# A minibinder against a GNAT family acetyltransferase

The binder covers a patch of strands and neighbouring loops on its target, a GNAT family acetyltransferase from the PVC group. Two binder helices lie across this surface, which mixes hydrophobic side chains with histidines and aspartates.

Target sequence, possibly one domain of the protein: MHRSGGGHVFSKSRLSPPPGDVERYPTEMHVDIRDASTHDAAAISLLVSSLAREHIGPSLGPGGLDVLIASLDFDSTLQRLKDDWLHLAAFDDRDLVAVVVVKPPIHLYHLFVRSDLQRSGIGTKLLDEADRRVQRSCGLRLATVNSSLNAVSAYMRFGFKPDGGVVDIDGVRFQPMSRHDCG

Starting binder: MSRLNRRGQTGPEAVLAYYLQKVEFWKPKRGTKEGRELARFYYEQFMEVYERYKDDPEAQELKRELEEVLAQ

Here is the predicted structure of the unmutated complex.
Amino acid sequence: MHRSGGGHVFSKSRLSPPPGDVERYPTEMHVDIRDASTHDAAAISLLVSSLAREHIGPSLGPGGLDVLIASLDFDSTLQRLKDDWLHLAAFDDRDLVAVVVVKPPIHLYHLFVRSDLQRSGIGTKLLDEADRRVQRSCGLRLATVNSSLNAVSAYMRFGFKPDGGVVDIDGVRFQPMSRHDCG
Amino acid sequence: MSRLNRRGQTGPEAVLAYYLQKVEFWKPKRGTKEGRELARFYYEQFMEVYERYKDDPEAQELKRELEEVLAQ
Repeated sequence: MHRSGGGHVFSKSRLSPPPGDVERYPTEMHVDIRDASTHDAAAISLLVSSLAREHIGPSLGPGGLDVLIASLDFDSTLQRLKDDWLHLAAFDDRDLVAVVVVKPPIHLYHLFVRSDLQRSGIGTKLLDEADRRVQRSCGLRLATVNSSLNAVSAYMRFGFKPDGGVVDIDGVRFQPMSRHDCG
Repeated sequence: MSRLNRRGQTGPEAVLAYYLQKVEFWKPKRGTKEGRELARFYYEQFMEVYERYKDDPEAQELKRELEEVLAQ
């Protein structure tokens, strides 16, 4: 028995763009950003694992992808959620399309955006919200990330800088980056 | 190039040396919240790698160096 506001004033600005402007509509999707819970662990693990295989795997050394994927599996994801690491998830309707994860208090652990939505602004929105959450909780901003080699330039646009050389541990390769004095 | 920068350039010793250098840099800055959190972060990163290589004599030496830094 829903009643839209009694006598609801219809907006006289019903001037919608011409239909032909749909393709010019910003690629920025109408996504809902919310905290993830343990109920999201399977979806997060699937998204992050598939993107890691596609985008990170090619830059890793022998055996590195298997090590990385093990750290992204359901049990590991569930444990980080239970350990109260910040997980912010972006949804297009019911579909998980992006996630940011913070290792408390100031380490950016993951930022993953579905491939067709990369460069759509969703990653920036998630990172900005994570920074606001960290600011509220401890008065700081995200300071470090261990970037996959393919993502270094994206993190530079967020203000991170390479900090030390590329690291290779058992074929898992990454570039440490920071947004502080590099020492 | 310093000796530290050439220590096991890509392997676990290089990673441990890098994190040790970061602990050395941030430990004296623990008068600030950022310094405390970064000193803790780099210490934790060192220990995470160290546990995988704790039987390696070079890793053990870097662990002793970390202990000396922390004792100061």

All structures and binding outcomes here come from computational prediction, not measurement. Each round mutates the reference, the best design so far, and is compared with it. Residues belong to the binder unless marked as the target's.

## The two helices and the target's aspartates

Q: What do F41M and R52T, both in helix 2, do to the starting design?

A: Predicted binding is greatly reduced. In the reference, F41 rests against target strand residues H107 and T144, and R52 forms a salt bridge with target D170. The variant cannot be placed reliably, so its contacts are unknown. Losing either the flat ring or the positive charge could be responsible.

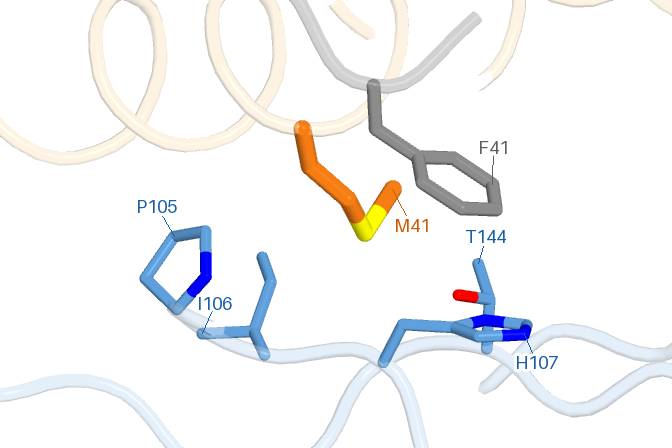
F41M beside target H107 and T144, with the old side chain in gray, the new one in orange and target residues in blue. Throughout, dashed lines are the polar contacts of just the one model drawn; a bond that most other predictions lack is treated as absent in the text.

Q: How does helix 1 take V15L, K22Y and F25N?

A: The variant ranks far worse. Originally, V15 touches target V167 and I169, K22 pairs with target D163, and F25 lies against target D181 and G183. The mutations add bulk, remove a charge and replace a ring with an amide, respectively, but no dependable complex shows which matters.

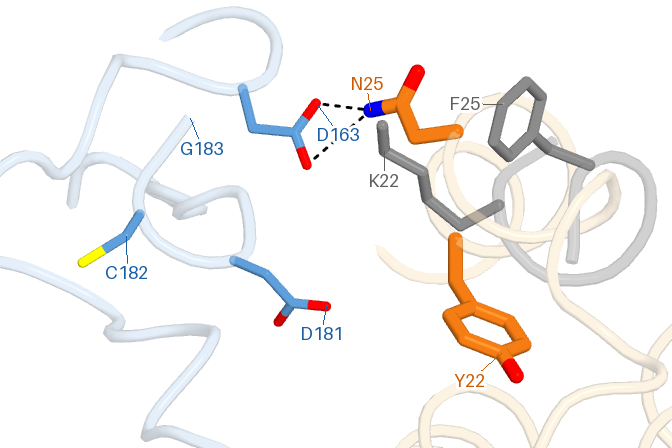
K22Y and F25N with target D163, D181 and G183.

Q: What follows from T10R, Y18E and R52K?

A: The set is predicted to be very harmful, leaving the binder's placement uncertain. Loop residue T10 shares a backbone hydrogen bond with target D168, which arginine could in principle keep. Y18 hydrogen-bonds to the backbone of target D163, so a glutamate there may be repelled by that aspartate. K52 keeps the charge facing target D170 but has less reach.

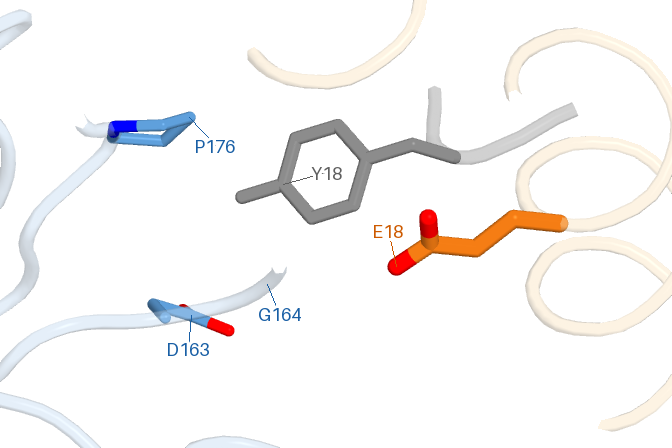
Y18E, laid onto the reference's pose, with target D163, G164 and P176.

Q: And V15M together with R52E?

A: These are expected to reduce affinity sharply. Methionine lengthens the side chain facing target V167 and I169, while glutamate reverses the charge that pairs with target D170. Crowding and repulsion are plausible, although there is no trustworthy bound structure to check.

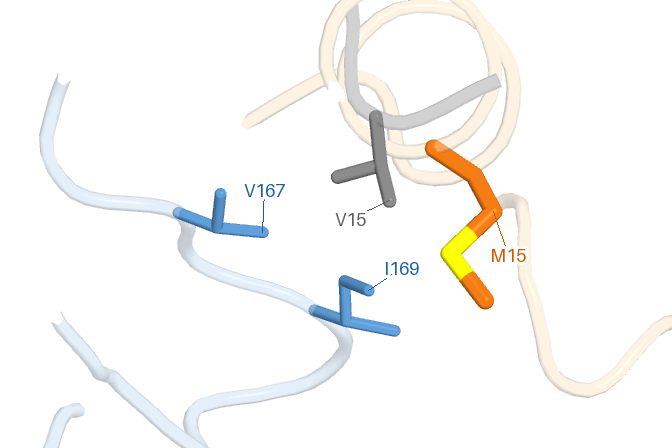
V15M with target V167 and I169.

## Around target H180 and V167

Q: How do F25Y and Y42Q fare?

A: They rank far worse, with no clear binding arrangement. F25Y adds a hydroxyl to the ring beside target D181 and G183. Y42, in helix 2, hydrogen-bonds to target H180, and the shorter glutamine may not span that distance.

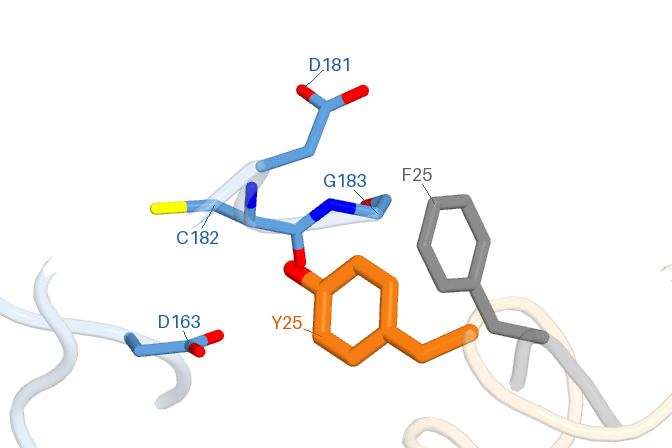
F25Y, overlaid on the reference's pose, with target D181, C182 and G183.

Q: What is the effect of G11A in a loop and E34D in helix 2?

A: Predicted binding drops steeply. G11 grazes target D168, whereas A11 has no lasting contact. E34 brushes target L140 and H180, and D34 only L140. Elsewhere, Y18 loses its contact with target P176. These small differences do not readily explain so large a drop.

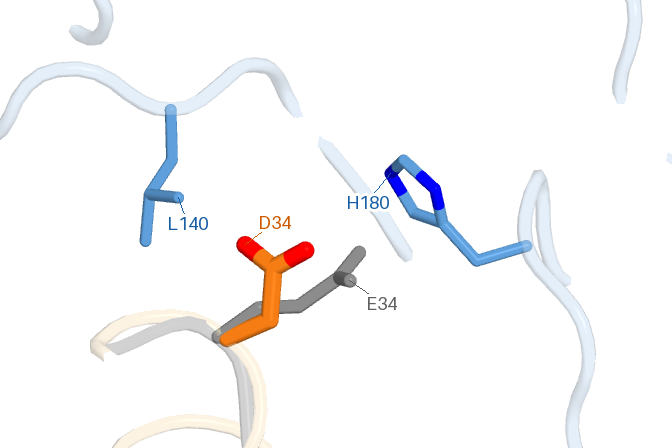
E34D with target L140 and H180.

Q: What happens with V15F and L38T?

A: The pair is predicted to be strongly harmful, and the new contacts cannot be assigned. Phenylalanine may be too large for the space beside target V167 and I169. L38, in helix 2, nestles against target I106 and H180, where the smaller, polar threonine would offer less hydrophobic surface.

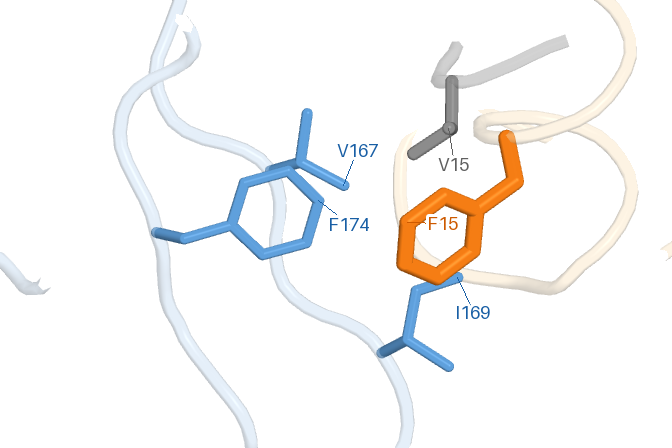
V15F with target V167, I169 and F174.

## Target D163 and the patch around target I106

Q: Where do Y18H, K29R and E37A leave the design?

A: It ranks better and becomes the reference, carrying all three mutations forward. H18 keeps the hydrogen bond to the backbone of target D163 while giving up tyrosine's contacts with target G164 and P176. In helix 2, A37 touches target I106, whereas E37 lies against target P105 and L140. Loop position 29 has no persistent contact either way, and R52 gains one with target I169. Removing a charge from a hydrophobic patch may help, but no mutation is tested alone.

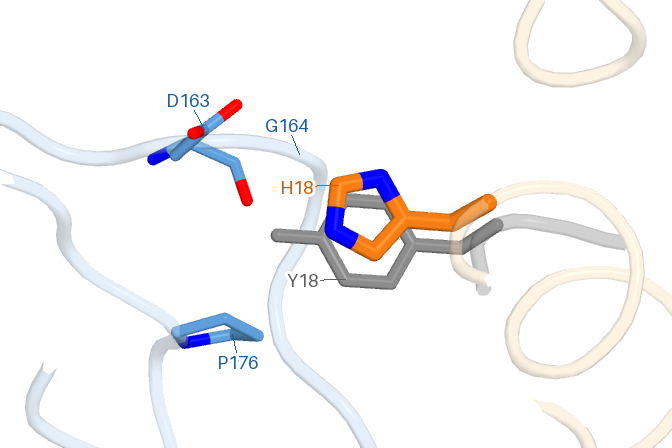
Y18H with target D163, G164 and P176.

Q: How does this reference respond to W26L, A37V and F41Y?

A: Expected affinity is much reduced. V37 adds contacts with target P105 and L140, and Y41 adds hydrogen bonds to target H107 and T144. However, L26 in helix 1 loses tryptophan's contact with target H180, and the binder shifts. V15 leaves target V167, and H18 loses its hydrogen bond. Local gains on helix 2 appear to be outweighed by losses along helix 1.

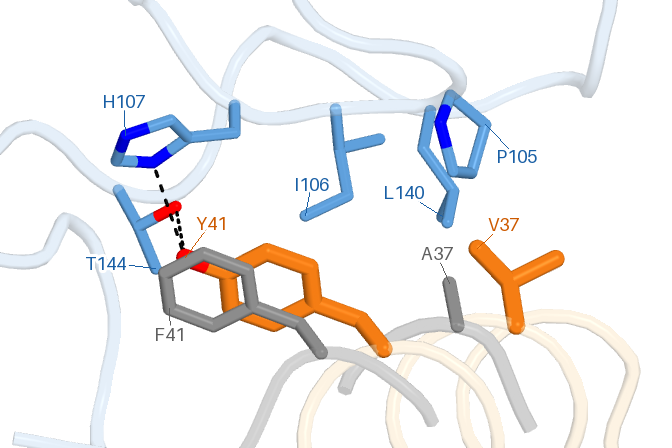
F41Y and A37V with target P105, I106, H107, L140 and T144.

Q: What about H18Y, P28A and F41G?

A: This variant ranks far worse and finds no convincing fit. H18Y restores the starting residue beside target D163, and loop residue P28 has no stable target contact to lose. F41G is the likeliest cause, since glycine removes the ring against target H107 and T144 and tends to destabilize helices.

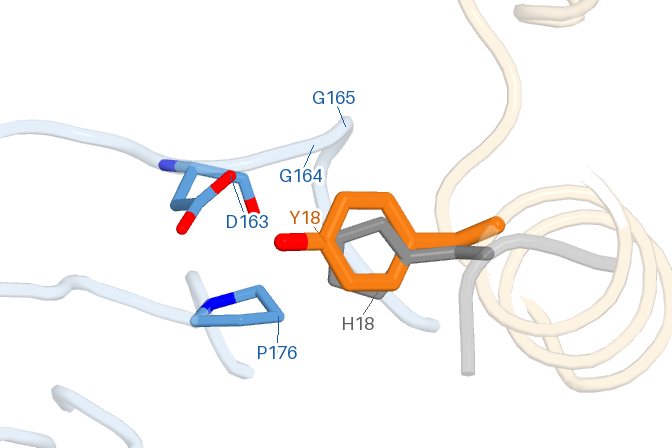
H18Y, superimposed on the reference's pose, with target D163, G164 and P176.

Q: What comes of K22A, A37T and M47R?

A: Together they are predicted to be very harmful, and the bound geometry is unresolved. Alanine cannot keep K22's salt bridge with target D163. Threonine brings a branched, polar group to the position facing target I106. M47, in helix 2, makes no regular contact with the target.

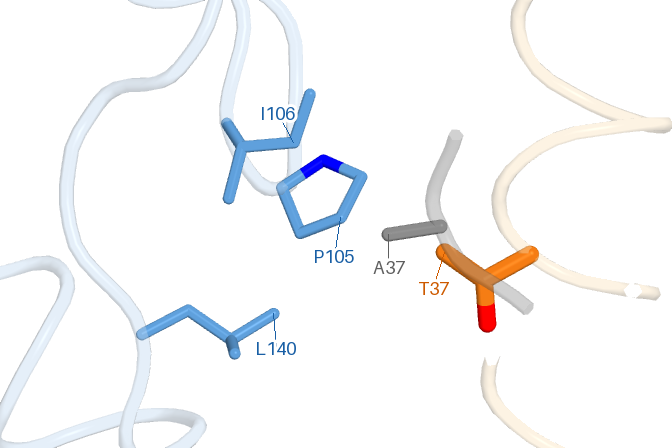
A37T, laid onto the reference's pose, with target P105, I106 and L140.

## The target's strands

Q: How do M1Q, H18N and F41W compare with the reference?

A: They rank far worse, without a reliable placement. M1 only skims target G164. Asparagine may miss the hydrogen bond that H18 makes to the backbone of target D163, and tryptophan may fit poorly against target H107 and T144.

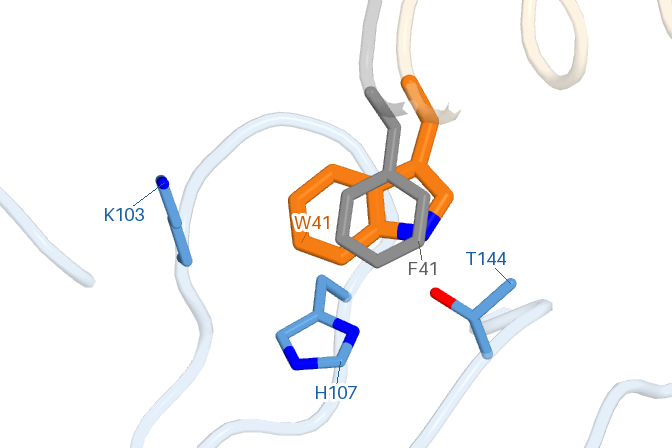
F41W with target K103, H107 and T144.

Q: What do E34D, E44L and E48Q do along helix 2?

A: They greatly reduce predicted binding. In the reference, E44 and E48 both form salt bridges with target K103. E48 also touches target R3 and hydrogen-bonds to the backbone of target S4. Neither L44 nor Q48 holds a target contact. D34 sits more firmly against target L140, which apparently cannot offset the lost charge pairs.

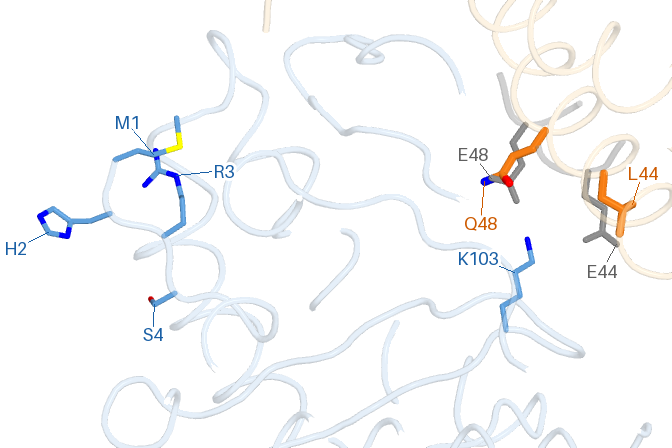
E48Q and E44L with target R3, S4 and K103.

Q: What is the result of F41Y, Q45K and E48R?

A: Affinity is expected to fall substantially. Y41 keeps the ring's contacts and adds a hydrogen bond to target H107. Q45 lightly touches target K103 and N146, K45 only the latter, and R48 loses the glutamate's contacts. Added positive charge near target K103 is plausibly repulsive.

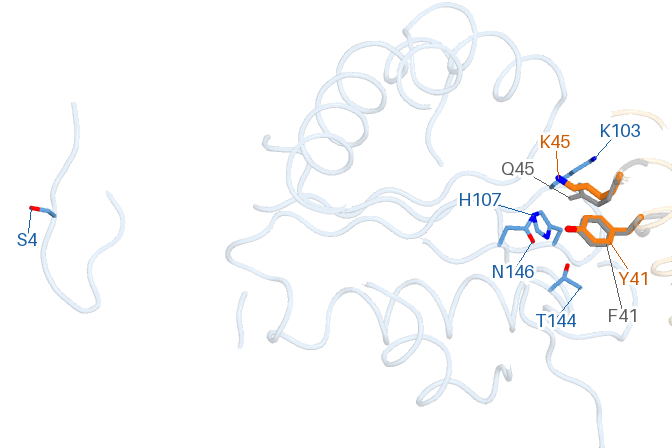
F41Y and Q45K with target K103, H107, T144 and N146.

Q: How does the design fare with V15A and T32S?

A: Predicted binding is improved, and both mutations are kept. A15 still touches target V167, loop position 32 stays without a lasting contact, and R52 loses its contact with target I169. The contacts do not explain the gain. Alanine's small size and preference for helices may contribute, consistent with the poor ranks of variants carrying L15, M15 or F15, but its effect is not isolated.

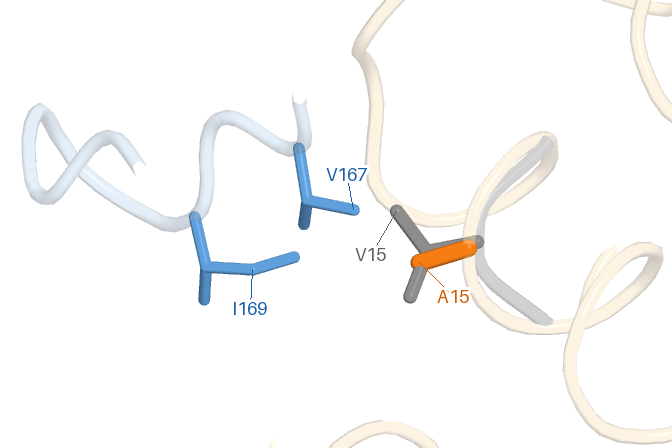
V15A with target V167 and I169.

## The whole interface

The best design carries V15A, Y18H, K29R, T32S and E37A. It ranks far better than the start, and its interface is predicted with confidence.

Final binder: MSRLNRRGQTGPEAALAHYLQKVEFWKPRRGSKEGRALARFYYEQFMEVYERYKDDPEAQELKRELEEVLAQ

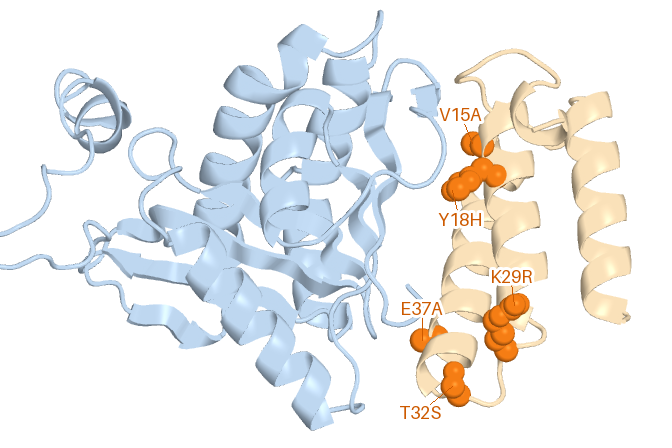
The final complex, with the target in pale blue, the binder in pale orange and side chains that differ from the start as orange spheres.

Because mutations always come in groups, preferences at single positions are inferences. Along helix 1, the predictions favor a small residue at 15 against target V167, a hydrogen-bond donor at 18 and a positive charge at 22 for target D163, and tryptophan at 26 against target H180. Just before this helix, the backbone of T10 pairs with target D168.

Along helix 2, they favor alanine at 37 and leucine at 38 beside target I106, phenylalanine at 41 over target H107 and T144, and acidic residues at 44 and 48 for target K103. V49 and Y53 cover target I169, while R52 and Y53 engage target D170. The modelled outcomes argue against enlarging position 15, replacing F41, removing or reversing the paired charges, and gaining contacts on one helix at the other's expense.